# Mutating a minibinder against a Spirosoma LuxR-family regulator

The binder covered two neighbouring parts of a LuxR-family transcriptional regulator from Spirosoma: an extended loop near the N-terminus and a largely hydrophobic surface formed by helices. Its 67 residues presented two helices and two strands to this site. All structures and outcomes here were computed, not measured.

Target sequence: MMQLPARLPVDGQYMTPRESEIVWLYAQGLSATQIAERLNVSSKTINRHCENIRARFGLRGYHALLQFALKIRPELEKWVNSPIKMGKLAY

Starting design: SAREREIRFLEAQIRMLRRYLESGSEEPIWAWLRLSSGIQFGIRVGPERAEELLRRAEERLRELRAQ

Predicted starting complex, target first:
């Protein structure tokens, strides 16, 4: 298993793997509760990650985070979308 | 500087992707996709996507070093 540093040297412009998973699931239309169930963590943990994401990217309020996730969704879909493509990548 | 930080990031990601591709493993790994906004977004990729990310990272590194 390859390891990246816990914190990359890139200032304020990267998402951790967990933050990326959460943003992706928001872009798919899941609520915080559904994300917590999907990732097998508490909703409190999801809320804490969302606060960190919002602070890092200057997003104010829940709707700003959702709009952010939806704005980046098209770029993400060609990398993580489609069961056929995801099956090959995940495999 | 932001340029220097991005260069260090790219060098680390290039080393990681090359090691992964040389390993022969098909188990997906976490890597970073640079979005048009400049944000580095984490994704899990297998070898085929890792090769594409490596090409993009090498191209971006050349651009930054040419500045």
């Amino acid at each position: 298993m390859m390891q990246l540093p816990a914190r990359l040297p890139v200032d304020g412009q990267y998402m951790t793997p967990r933050e990326s998973e959460i943003v992706w699931l928001y872009a798919q239309g899941l609520s915080a509760t559904q994300i917590a169930e999907r990732l097998n963590v508490s909703s409190k943990t999801i809320n804490r990650h969302c606060e960190n994401i919002r602070a890092r990217f200057g997003l104010r309020g829940y709707h700003a985070l959702l709009q952010f996730a939806l704005k980046i969704r098209p770029e993400l879909e060609k990398w993580v979308n489609s069961p056929i493509k995801m099956g090959k990548l995940a495999y | 500087s932001a340029r220097e930080r991005e260069i260090r990031f790219l060098e680390a990601q290039i080393r990681m992707l090359r090691r992964y591709l040389e390993s022969g493993s098909e188990e997906p790994i976490w890597a970073w996709l640079r979005l048009s906004s400049g944000i580095q977004f984490g994704i899990r990729v297998g070898p085929e996507r890792a090769e594409e990310l490596l090409r993009r990272a090498e191209e971006r590194l050349r651009e930054l070093r040419a500045q």

At the start, binder Gln40 on strand 2 paired backbone to backbone with target Gln13 and Met15, while binder Phe41 lay against the target helices. Several binder side chains surrounded target Trp79.

## 1. p.Gly42Ala

The p.Gly42Ala mutant ranked better and became the working design. Alanine kept the backbone hydrogen bond from strand 2 to target Ser20 and added packing against target Pro17 as the binder shifted. Its methyl group probably filled a small space, and alanine is also less flexible than glycine.

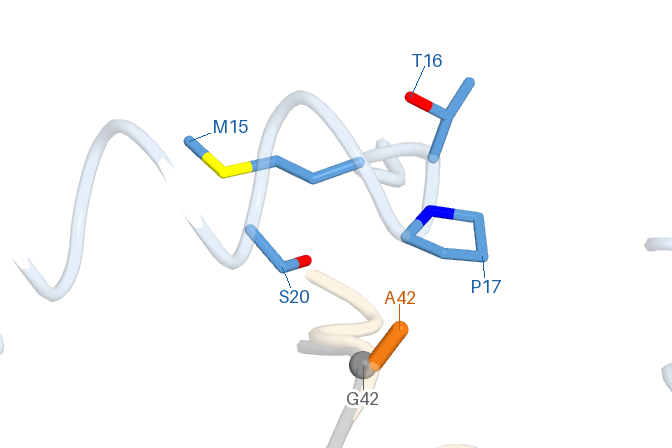
Mutation p.Gly42Ala near target Pro17 and Ser20, with the old side chain gray, the new one orange and target residues blue. The close-ups each come from a single predicted structure, whose polar contacts are dashed; a bond that most other predictions lack is treated as absent in the text.

## 2. p.Ala31Tyr

Introducing p.Ala31Tyr was predicted to be harmful, so alanine stayed. On strand 1, alanine had only grazed target Leu4, and tyrosine merely brushed target Pro5. Elsewhere, binder Arg49 lost a hydrogen bond and Trp32 gained one, leaving no clear explanation.

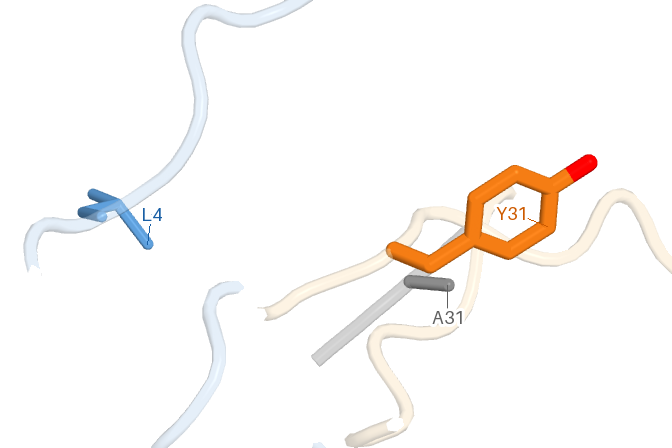
Mutation p.Ala31Tyr with target Leu4.

## 3. p.Leu33Trp + p.Gln40Trp

Together, p.Leu33Trp + p.Gln40Trp ranked worse and were dropped. Binder position 33 still touched target Trp79, while position 40 kept its backbone pairing and added contacts with target Leu8 and Pro9. These contacts did not explain the decline.

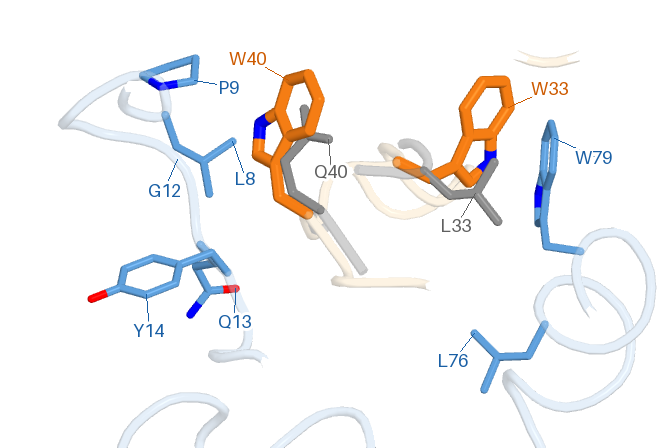
Mutations p.Leu33Trp + p.Gln40Trp with target Leu8, Pro9, Tyr14 and Trp79.

## 4. p.Glu26Arg + p.Arg34Met + p.Ile39Leu

The combination p.Glu26Arg + p.Arg34Met + p.Ile39Leu was predicted to be helpful and was carried forward. On strand 2, Leu39 exchanged target Phe68 for Tyr14 while keeping target Gln13 and Phe57. Binder Met34 grazed target Val10, and binder loop position 26 still had no lasting contact. On helix 1, binder Arg5 and Phe9 engaged target Val10. No single mutation could be credited.

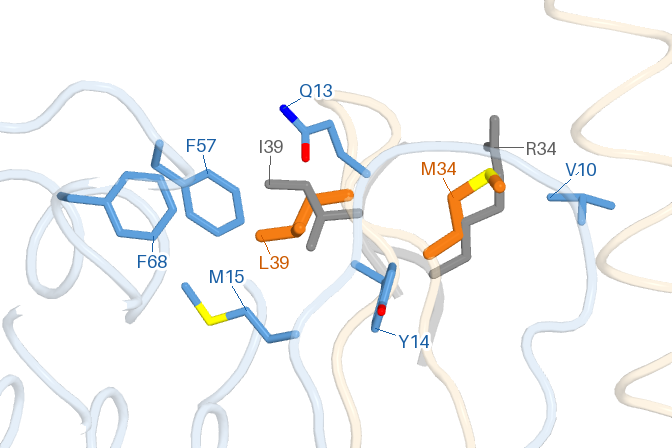
Mutations p.Arg34Met + p.Ile39Leu with target Val10, Tyr14, Phe57 and Phe68.

## 5. p.Arg5Ser

With p.Arg5Ser the design ranked worse, and arginine was retained. From helix 1, it had rested on target Val10 and hydrogen-bonded to the backbone of target Asp11. Serine hardly reached that valine, suggesting that length mattered here.

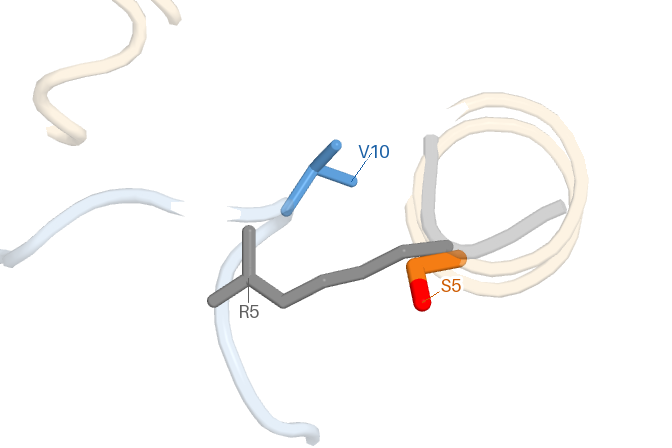
Mutation p.Arg5Ser near target Val10, with the old binder overlaid on the new pose.

## 6. p.Gln40Trp

On its own, p.Gln40Trp ranked worse and was not kept. Backbone pairing and contact with target Tyr14 survived, but packing against target Leu8 and Val10 disappeared, as did a hydrogen bond to that valine's backbone. A slender amide probably suited this loop better than a bulky ring.

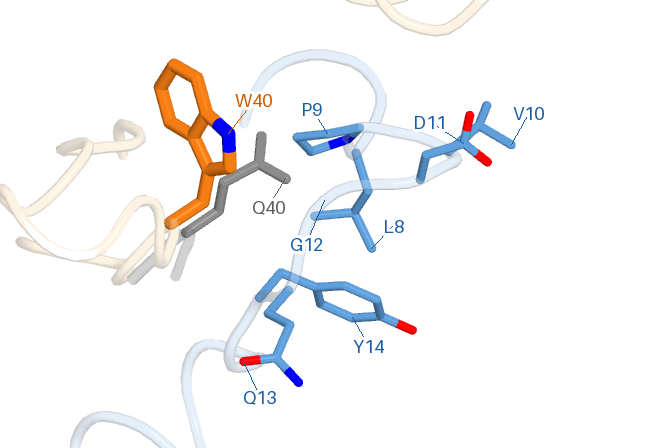
Mutation p.Gln40Trp beside the target loop from Leu8 to Tyr14.

## 7. p.Arg8Trp + p.Leu17Glu

The pair p.Arg8Trp + p.Leu17Glu was predicted to be very harmful and was discarded. Binder Arg8 had only brushed target Val10, and neither new residue held a contact. Nearby, binder Arg5 lost its hydrogen bond to target Asp11. Replacing leucine with a charged residue may have disturbed helix 1's packing within the binder, but the two mutations were not separated.

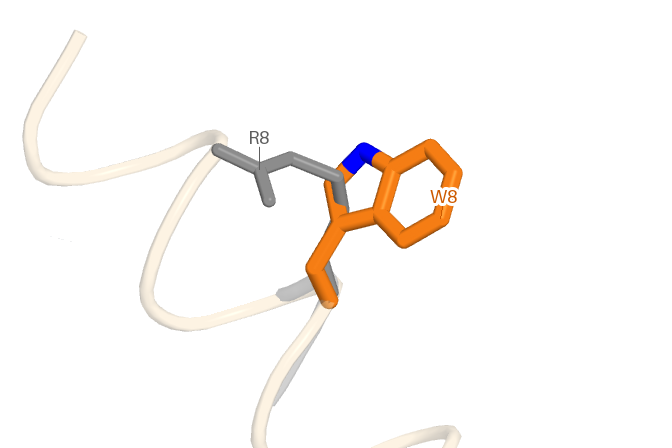
Mutation p.Arg8Trp, with the old binder overlaid on the new pose and no target residue near enough to draw.

## 8. p.Leu53Phe

The p.Leu53Phe mutation was predicted to be harmless, ranking about level with the working design, which kept leucine. Either side chain reached target Trp79 from helix 2, although the binder shifted. This position apparently tolerated both hydrophobic shapes.

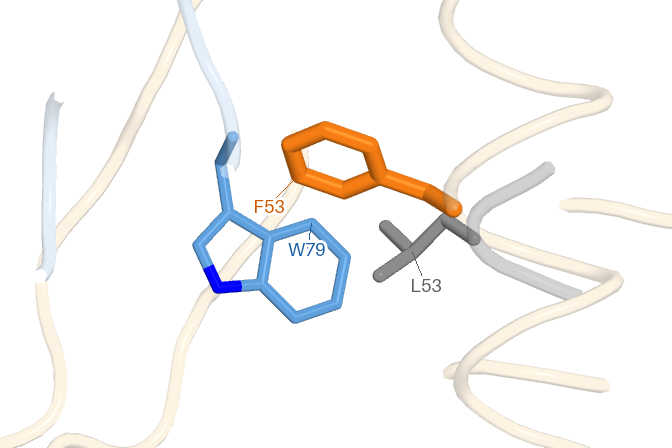
Mutation p.Leu53Phe with target Trp79.

## 9. p.Leu33Ile + p.Arg56Tyr

Combining p.Leu33Ile + p.Arg56Tyr gave a mutant that ranked better and became the working design. Both positions still contacted target Trp79. In the shifted pose, binder Gln40 and Arg49 gained hydrogen bonds to the backbones of target Asp11 and Trp79, respectively. Isoleucine favors strands and tyrosine offers tryptophan an aromatic partner, so either could have contributed.

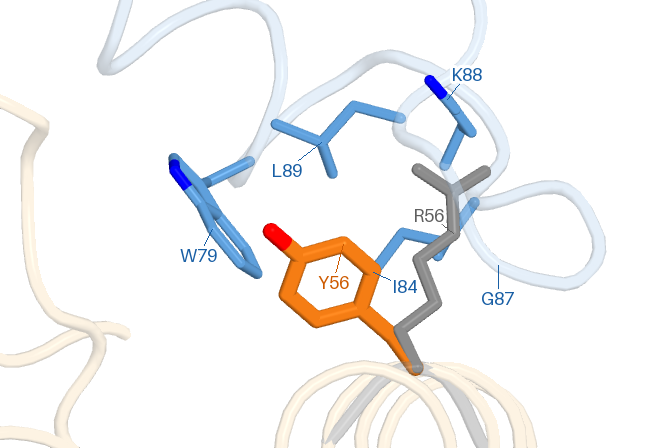
Mutation p.Arg56Tyr near target Trp79 and Ile84, with the old binder overlaid on the new pose.

## 10. p.Met34Pro

The p.Met34Pro mutant ranked far worse and was set aside. Methionine had only skimmed target Trp79, so losing that touch seemed too small a cause. Proline lacks a backbone NH and probably distorted strand 1. The binder moved, and its Phe9 lost target Val10.

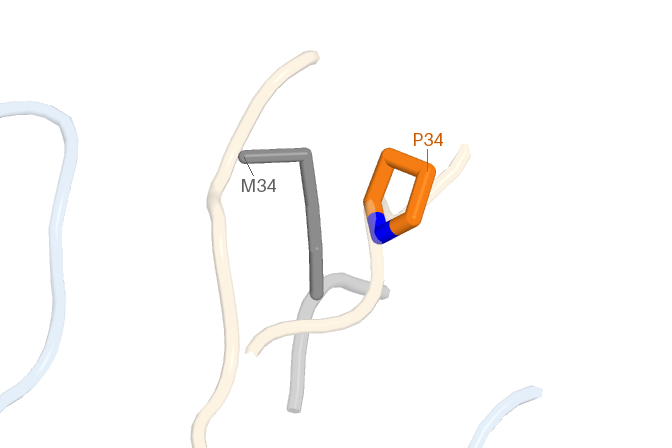
Mutation p.Met34Pro, with no target residue near enough to draw.

## 11. p.Ala12Ser + p.Arg49Val

Making p.Ala12Ser + p.Arg49Val was predicted to be harmful, and neither was kept. On helix 1, serine gave up alanine's contact with target Leu8. On helix 2, valine lost arginine's packing against target Ile84 and its hydrogen bond to the backbone of target Trp79. Either loss might have mattered.

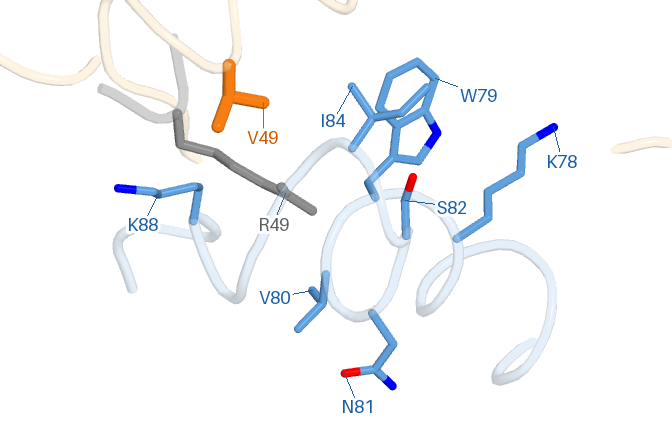
Mutation p.Arg49Val with target Lys78, Trp79 and Ile84.

## 12. p.Phe9Leu + p.Ile43Thr

The double mutant p.Phe9Leu + p.Ile43Thr ranked far worse and was dropped. Binder Phe9 had covered target Leu8 and Val10, whereas leucine only grazed target Ala6 and Arg7 in a shifted pose. On strand 2, threonine lost isoleucine's contact with target Trp79. Two hydrophobic patches thus suffered at once.

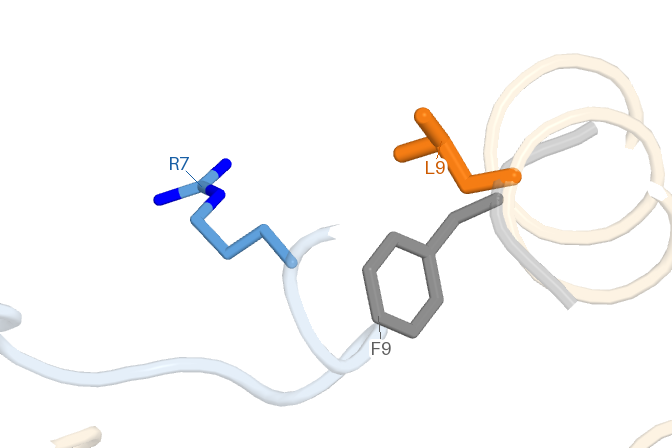
Mutation p.Phe9Leu near target Arg7, with the old binder overlaid on the new pose.

## 13. p.Arg8Lys + p.Phe9Leu + p.Glu52His

Jointly, p.Arg8Lys + p.Phe9Leu + p.Glu52His were predicted to be very harmful and were rejected. Lysine preserved the charge but lost arginine's salt bridge to target Asp11. Binder Leu9 touched target Pro9 instead of Val10, and binder position 52 moved from target Ile84 to Trp79. A looser hold on the target loop was one plausible cause.

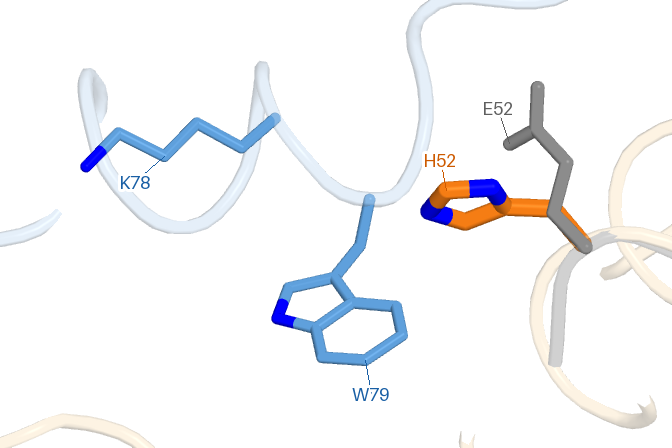
Mutation p.Glu52His near target Lys78 and Trp79, with the old binder overlaid on the new pose.

## 14. p.Phe9Leu + p.Ser36Met

With p.Phe9Leu + p.Ser36Met, the mutant ranked far worse, leaving the working design unchanged. Leucine kept target Leu8 but lost Val10. In the binder's loop, methionine retained the backbone hydrogen bond to target Glu75 but replaced serine's side-chain bond with packing. Every Leu9 mutant had ranked far worse, which implicated that mutation without isolating it.

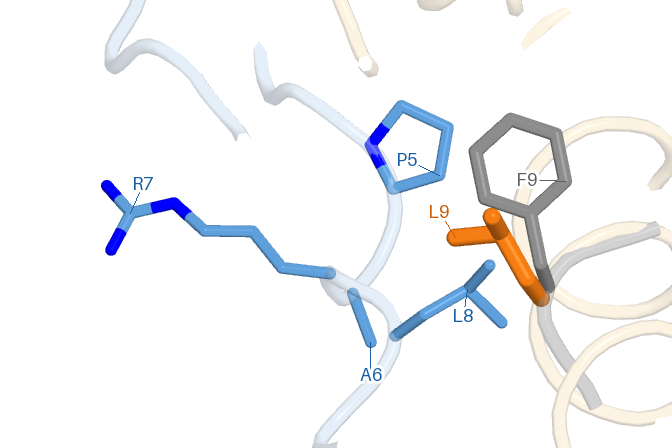
Mutation p.Phe9Leu near target Pro5 to Leu8, with the old binder overlaid on the new pose.

## 15. p.Met16Gly + p.Phe41Asn + p.Ala42Tyr

The triple mutant p.Met16Gly + p.Phe41Asn + p.Ala42Tyr ranked far worse and was discarded. It could not be placed reliably on the target, so its contacts were unknown. Binder Phe41 had nestled among target Met15, Ser20, Val23 and Leu76, a mostly nonpolar site probably unsuited to asparagine. Tyrosine might also have crowded target Pro17, and glycine might have loosened helix 1.

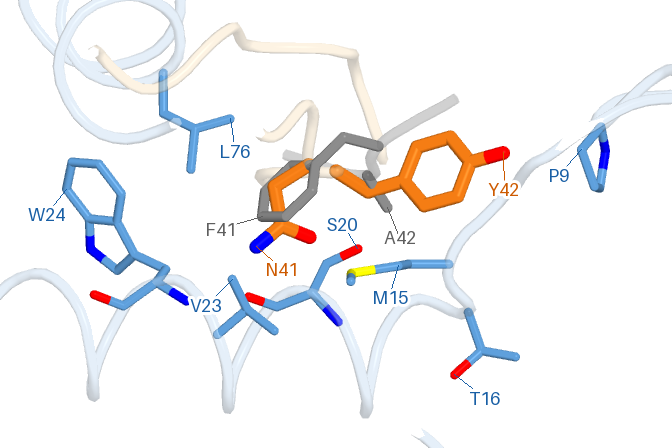
Mutations p.Phe41Asn + p.Ala42Tyr overlaid on the earlier pose, with target Met15, Ser20, Val23 and Leu76.

## 16. p.Gln40Asn + p.Glu52Ser + p.Tyr56Phe

The set p.Gln40Asn + p.Glu52Ser + p.Tyr56Phe was predicted to be harmful and was not adopted. Asparagine kept the backbone pairing and hydrogen-bonded to target Tyr14, but lost glutamine's side-chain bonds to target Val10, Asp11 and Gln13, perhaps through shorter reach. Binder Ser52 also lost target Ile84, while binder Phe56 still met target Trp79.

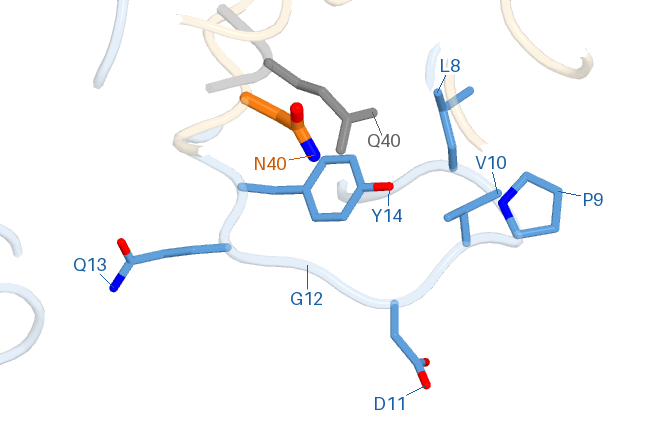
Mutation p.Gln40Asn beside the target loop from Leu8 to Tyr14.

## 17. p.Gln40Trp + p.Arg49Ile

Pairing p.Gln40Trp + p.Arg49Ile ranked far worse, and both were dropped. Tryptophan lay against target Leu8, Val10 and Tyr14, and isoleucine against target Trp79, but both positions lost their side-chain hydrogen bonds to the target backbone. Hydrophobic contact apparently did not compensate.

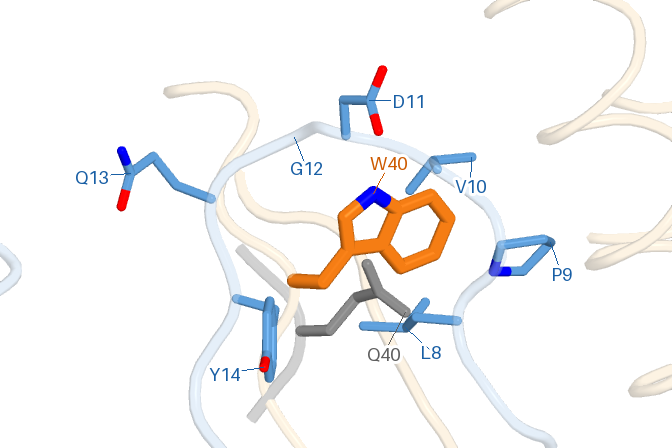
Mutation p.Gln40Trp with target Leu8, Val10, Asp11 and Tyr14.

## What the target wants from a binder

The best design came from mutant 9 and ranked far better than the start. It carried p.Glu26Arg + p.Leu33Ile + p.Arg34Met + p.Ile39Leu + p.Gly42Ala + p.Arg56Tyr, and its interface was predicted with confidence.

Final design: SAREREIRFLEAQIRMLRRYLESGSREPIWAWIMLSSGLQFAIRVGPERAEELLRYAEERLRELRAQ

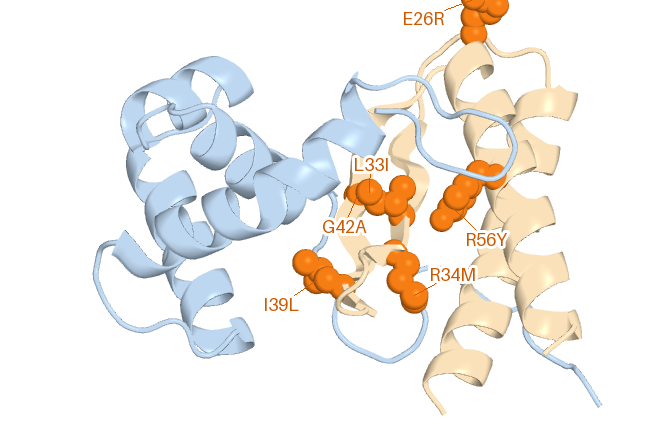
The final complex, with the target pale blue, the binder pale orange and side chains that differ from the start as orange spheres.

The predictions favored a binder strand paired with target Gln13 and Met15. Along it, they favored glutamine at 40 to hydrogen-bond to the target loop, hydrophobic Leu39 and Phe41 against the target helices, and a small alanine at 42 beside target Pro17.

On one flank, the favored design held target Leu8, Val10 and Asp11 with an aromatic Phe9 and long, positive Arg5 and Arg8. On the other, binder Ile33, Ile43, Leu53 and Tyr56 surrounded target Trp79, whose backbone accepted a hydrogen bond from binder Arg49, while binder Ser36 bonded to target Glu75.

The predictions disfavored serine at binder position 5, tyrosine at 31, proline at 34 and tryptophan at 40. They also argued against replacing binder Phe9, Phe41 or Arg49, although that evidence came only from combined mutations.